# Mutating a nanobody against a bacterial carboxymuconolactone decarboxylase-like protein

The target was a bacterial carboxymuconolactone decarboxylase-like domain-containing protein.

Target sequence: MSDITELHQALLARVFDTNATAPLELRRAAFEDTGLDEPISTLIDTVALRSYRVTDEDISATRAAGLSEDQIFEIVVCAAVGQATRQYTSALEALAAAGERGKP

Starting nanobody, numbered sequentially along the chain: EVQLVESGGGVVQPGRSLRLSCAASGFPFGFIKMHWVRQAPGKGLEWIGNIFFTLTPQYNPSLKSLVTISRDDSTNTLYLQMNSLRAEDTAIYYCARDDANGKEIAYWGKGTLVTVSS

Here is the predicted structure of the unmutated complex.
């Protein structure tokens, strides 16, 4: 059985839990890195693509836009998990494509 | 290899319902956004909606009251339920999948034709 698949599904279920403080639509948009307004979009793009470049100003701007610290944490985690999911599925596809080309 | 095979199309009378299926293989089915898209004769592509994981599907607002998208992970099957079909719902219906980066639709099935005719 694929324990990694089950763990991945459990991770997605946790980030999309209905009991989180950030609205589900916002967490989904952060996960997908799409459909977000400034300043949230800048924070989420940075988290997904270059997390070491997140600045105090990015956090402050998002807080000023009305998000609590818990909500910011939740959407940041959603962004990170979203990017990891995309990288994982890309890797699986690359592995499958290599297997197809290499078959006798 | 990624494979998407639609079925369930055919001729149906106005006012009736129809359920289309899409058998998917070659990728981790639940981790990539799946779409239904249709193309009426002489028209461009019209996005119907998507589904991802266990989240509520997202729909084209103009079609939201007419369609339901669902999935069965045990059989890797995507479904489109269409109700109260009208002549303008005549189209080729495609099952589709995003690229691995989730930026654009990259994989398409062959389509299944639905003809709504009295």

All structures and outcomes described here were computed by a structure prediction model, and binding was never measured.

## Design 1: A100S

A100, in the binder's CDR3, rested against T89 and S90 on a target helix. Serine was strongly disfavored by the calculation, and the binder could no longer be placed with confidence. Partly burying a hydroxyl without a good partner may have been costly. The starting nanobody remained the template for further mutations.

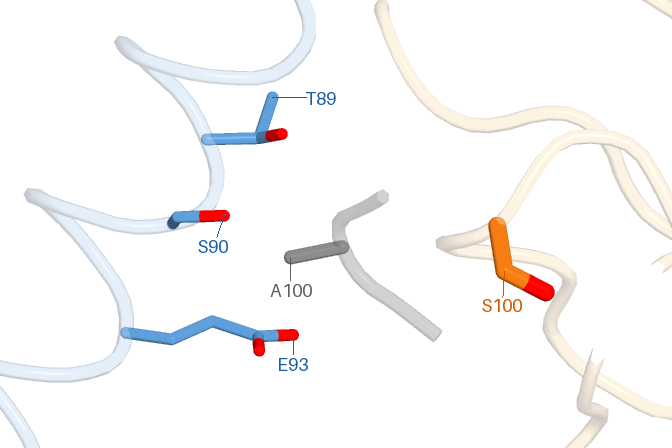
A100S laid onto the template's pose near target T89, S90 and E93, with the old side chain gray, the new one orange and target residues blue. Here and below, any dashes link polar atoms that lie close in one sampled model; the description keeps to bonds found in a majority of the models.

## Design 2: K33Y

K33, in CDR1, formed a salt bridge with target E32. Tyrosine was predicted to weaken binding and gave no reliable pose. A neutral ring cannot replace a charge pair, which probably contributed to the loss.

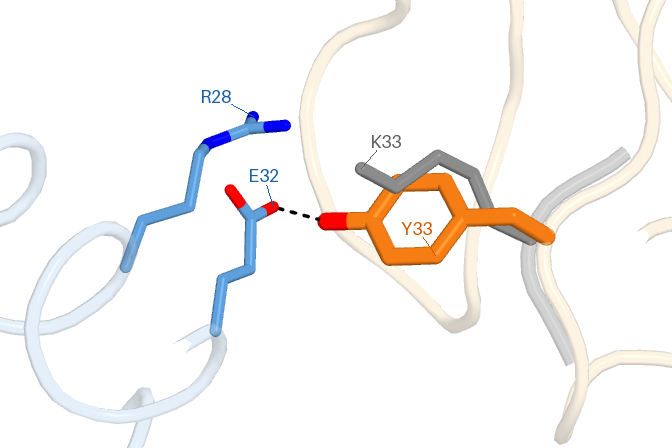
K33Y beside target R28 and E32.

## Design 3: F53I

The ring of F53, in CDR2, lay against target Q9, L12 and A13. With isoleucine the nanobody was less likely to bind, by the model, and its position became uncertain. The shorter, branched side chain presumably could not cover the same surface.

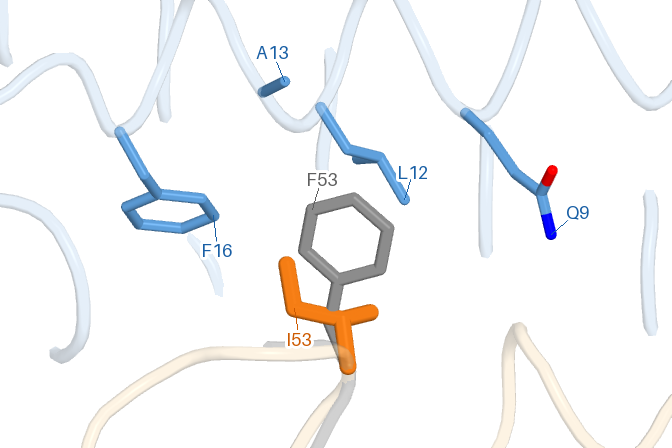
F53I with target Q9, L12, A13 and F16.

## Design 4: K33R

This mutation exchanged the lysine paired with target E32 for another positive residue. It was computed to be unfavorable, and no dependable complex emerged. Charge alone was apparently insufficient: the site may also need lysine's slim shape, which both arginine and tyrosine lack.

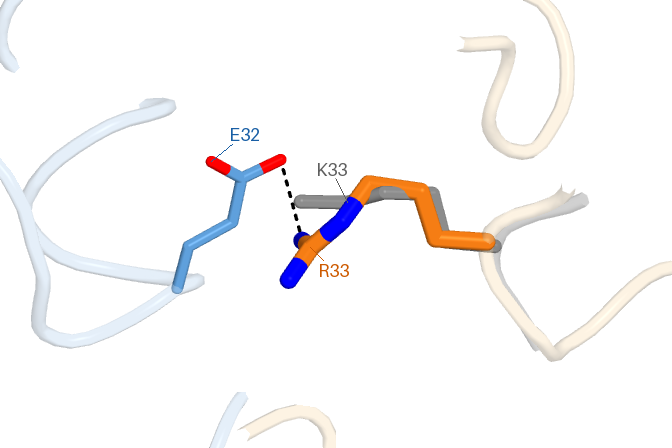
K33R next to target E32.

## Design 5: L55G

L55, in CDR2, touched target F16 and R28. The calculation disfavored glycine and did not settle on a binding mode. Removing the side chain likely gave up nonpolar contact and loosened the loop as well.

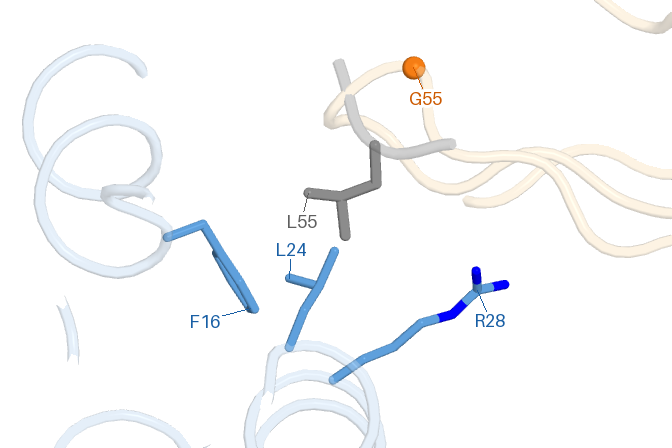
L55G near target F16, L24 and R28.

## Design 6: F52L

F52, also in CDR2, met the rings of target F16 and F31. Leucine was predicted to strengthen binding, and this design became the template.

L52 sat against target R28, F31 and E32, while its neighbor F53 picked up target F16 and F31. The binder's own F31 traded target T5, Q9 and L12 for Y88. The smaller residue at 52 seems to have let the loops reseat, with F53 taking over the aromatic patch.

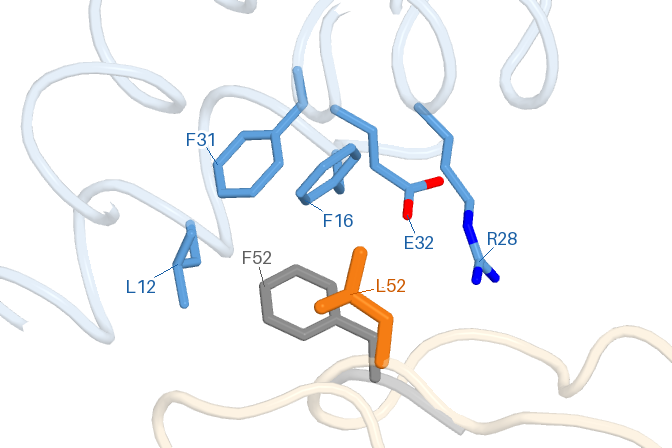
F52L among target L12, F16, R28, F31 and E32.

## Design 7: F31L

The binder's F31, in CDR1, now contacted target H8 and Y88. Leucine was favored by the calculation, so the template became F31L+F52L. L31 lay against target Y88 and T89, although binder K103 lost a hydrogen bond to the backbone of target D33. A compact aliphatic group may fit the helix around Y88 more easily than a ring.

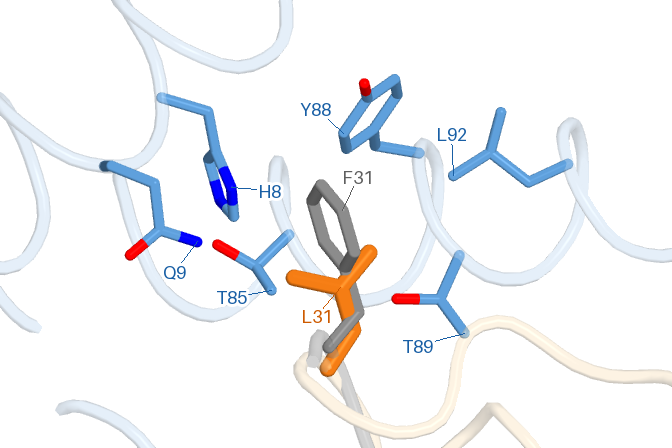
F31L with target H8, Q9, T85, Y88, T89 and L92.

## Design 8: L52S

Binder L52 was nestled against target R28, F31 and E32. Serine made the nanobody far less likely to bind, by the model, and left no trustworthy pose. A small polar group probably could not fill the space between the target's ring and the nonpolar stems of its two charged residues.

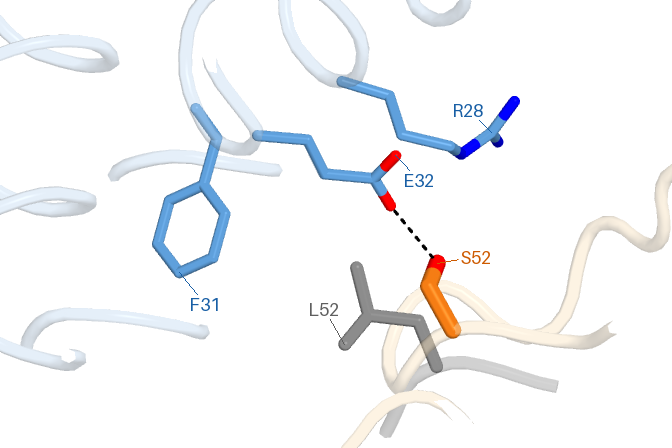
L52S facing target R28, F31 and E32.

## Design 9: L52F

Here L52, still against target R28, F31 and E32, reverted to phenylalanine with binder L31 in place. The reversion was computed to be unfavorable. F52 returned to target F16 and F31, while F53 lost target F31 and regained Q9. Binder L31 gained target H8 and Q9, and binder P28 lost target E93. The two adjacent CDR2 rings appeared to compete for one patch, and leucine was preferred at 52 with either residue at 31.

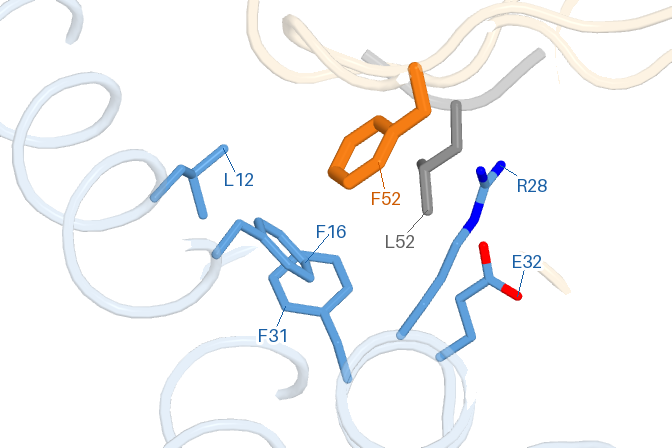
L52F among target L12, F16, R28, F31 and E32.

## Design 10: L31Y

Binder L31 leaned on target Y88 and T89. Tyrosine was predicted to weaken binding. It formed a hydrogen bond to target H8 and touched L12 and Y88, but gave up T89. Like phenylalanine, it reached toward H8, suggesting that a close fit by T89 mattered more than an added hydrogen bond.

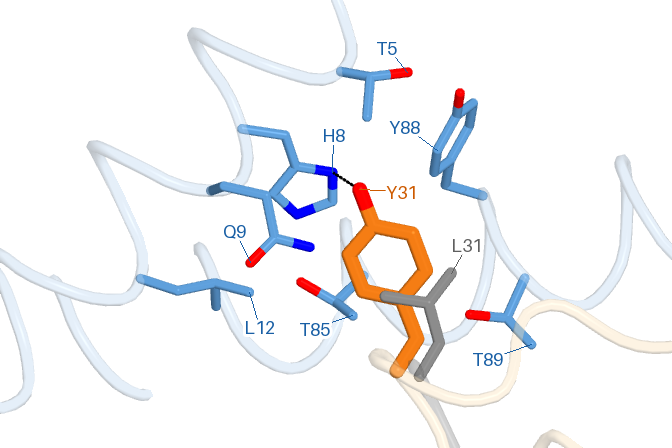
L31Y with target residues including H8, L12, Y88 and T89.

## Design 11: L55V

In the template, L55 spanned target F16 and R28. The calculation disfavored valine, which kept F16 but touched target L24 in place of R28. Elsewhere, binder L31 gained target H8, A100 gained target T89, and P28 lost target E93. Together with the glycine result, this suggested that leucine's reach toward R28 was useful.

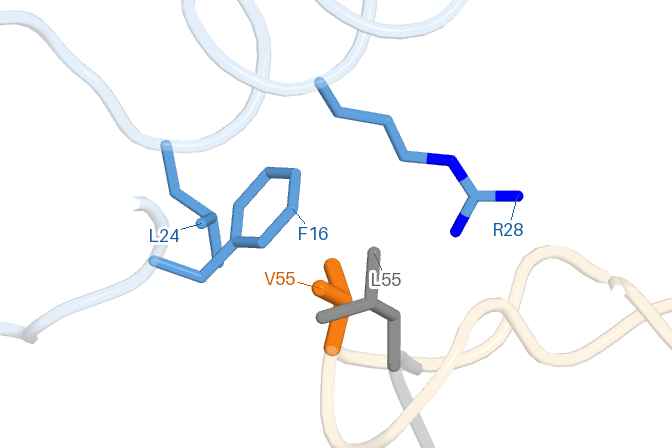
L55V near target F16, L24 and R28.

## Design 12: A100G

The methyl of binder A100 now sat on target S90. Glycine was computed to be unfavorable. It only grazed target R86, although binder K33 added packing against target E32. Since serine had also been disfavored, this spot seemed to suit a small nonpolar side chain.

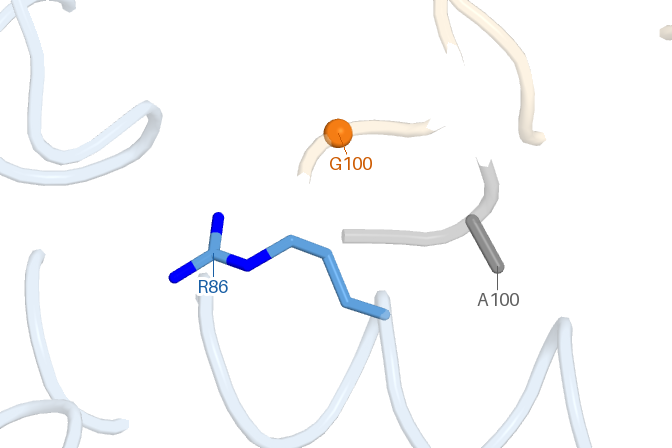
A100G near target R86, with the template laid onto the new pose.

## Design 13: F53V

Binder F53 covered the hydrophobic patch of target L12, F16 and F31. With valine, binding was less likely by the model. V53 retained only L12, while binder L31 gained target H8 and P28 lost target E93. As with isoleucine, a short branched side chain was probably too small to stand in for the ring.

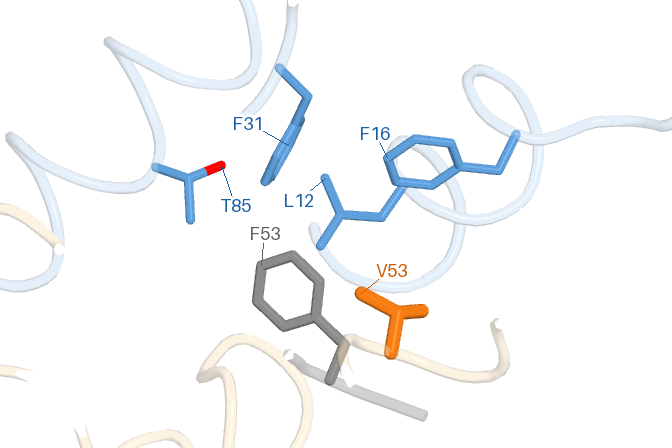
F53V with target L12, F16, F31 and T85.

## Design 14: Q58D

Q58, in CDR2, lay alongside target R28. Aspartate was predicted to weaken binding, even though it formed a salt bridge with that arginine. The contacts did not explain this, though the charge pair may not have repaid the cost of stripping water from a carboxylate.

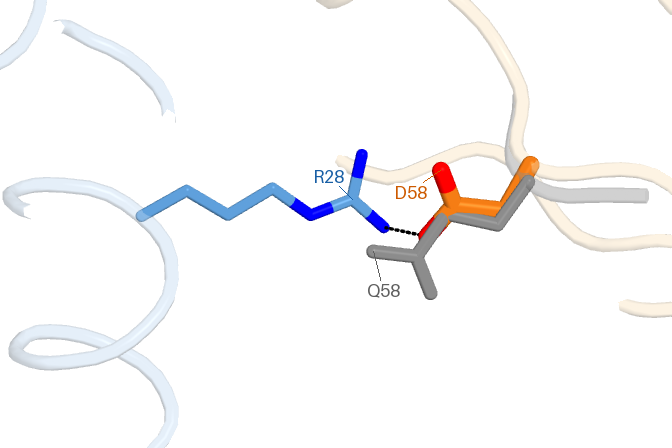
Q58D beside target R28.

## Design 15: T56P

T56, in CDR2, made a hydrogen bond to target R28 through its backbone. Proline was computed to be favorable and joined F31L+F52L in the template. P56 kept the backbone bond and added contact with target L24. Its ring offered nonpolar surface and may also have held the loop in a suitable conformation.

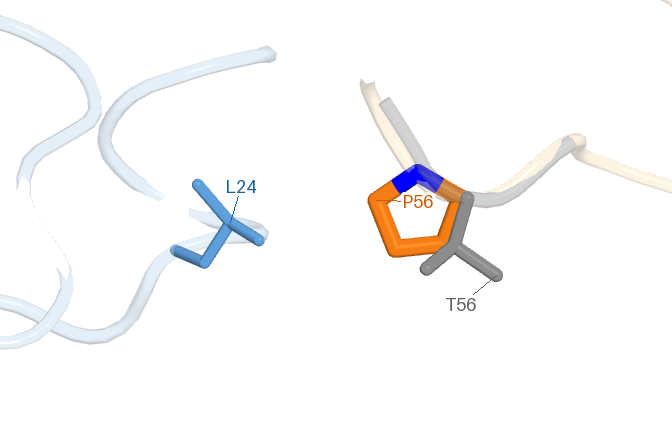
T56P next to target L24.

## Design 16: L52I

Binder L52, in contact with target R28, F31 and E32, was replaced by its isomer. Isoleucine was disfavored by the calculation. It merely brushed R28 and E32 and no longer reached target F31. Branching closer to the backbone presumably put the same nonpolar volume where it was less useful.

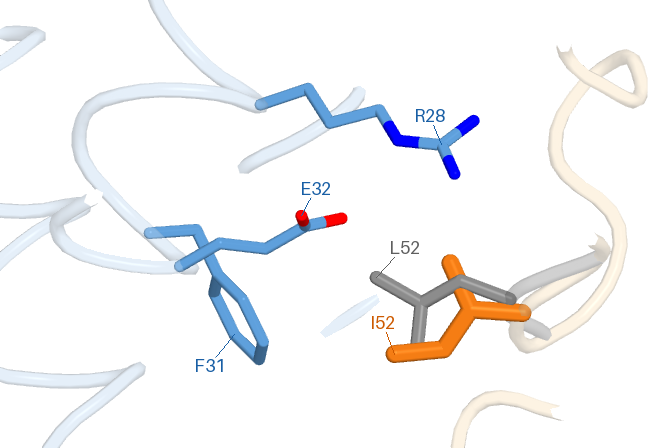
L52I facing target R28, F31 and E32.

## Design 17: N101Q

N101, in CDR3, made only glancing contact with target R86 and S90. Glutamine left predicted binding about the same, and the template kept asparagine. Q101 formed a hydrogen bond to S90, but ordering a longer side chain may have offset any gain.

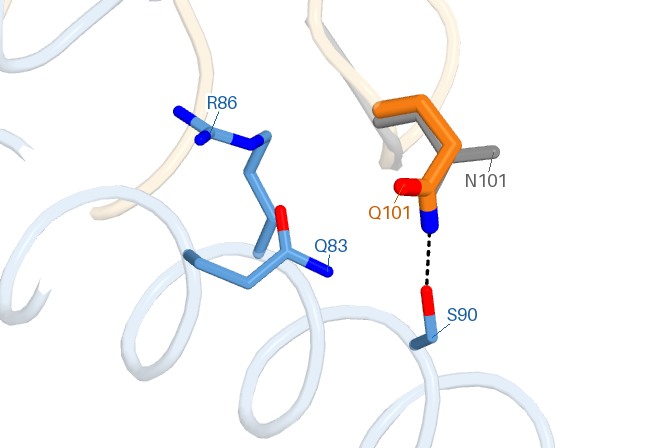
N101Q near target Q83, R86 and S90.

## Design 18: R97K

R97, in CDR3, formed a salt bridge with target E93. Lysine was computed to be essentially neutral and was not carried forward. The bridge persisted, and binder A100 gained contact with target T89. Positive charge seemed to matter more here than side-chain shape.

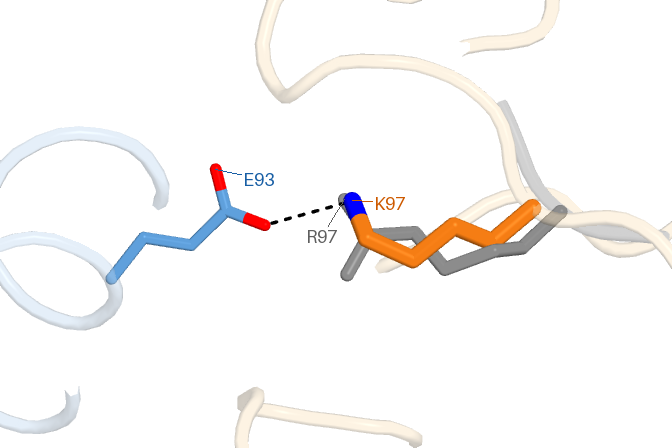
R97K beside target E93.

## The final design and what the target wants

The best design was F31L+F52L+T56P. The calculation favored it strongly over the starting nanobody, although confidence in its interface was only moderate.

Final sequence: EVQLVESGGGVVQPGRSLRLSCAASGFPFGLIKMHWVRQAPGKGLEWIGNILFTLPPQYNPSLKSLVTISRDDSTNTLYLQMNSLRAEDTAIYYCARDDANGKEIAYWGKGTLVTVSS

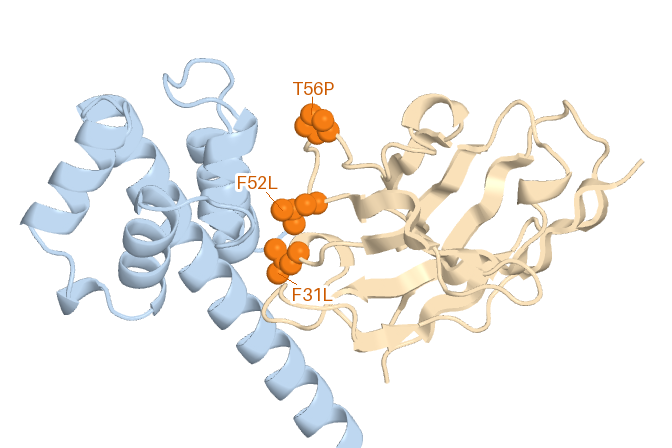
The final complex, with the target pale blue, the binder pale orange and the side chains of F31L+F52L+T56P as orange spheres.

The predictions favored a closely fitted hydrophobic CDR2: leucine at 52 against target R28, F31 and E32, phenylalanine at 53 over target L12, F16 and F31, leucine at 55 across target F16 and R28, and proline at 56 beside target L24. Target R28 was also a polar anchor, making hydrogen bonds with binder N50, Q58 and the backbone of P56.

Along the target helix from Y88 to E93, the model preferred leucine at binder position 31 and alanine at 100, supported by P28 and I32, which were never varied. Positive binder residues met the target's acids, K33 with E32, R97 with E93 and the untested K103 with D33. Lysine was preferred at 33 despite lying near the like charge of target R28, whereas either lysine or arginine served at 97.

The predictions argued against aromatic rings at 31 and 52, serine or isoleucine at 52, smaller side chains at 53 and 55, bulkier ones at 33, aspartate at 58, and serine or glycine at 100. New hydrogen bonds and salt bridges brought no computed gain in the designs at 31, 58 and 101 that introduced them. The favored mutations all placed a compact nonpolar side chain against the target.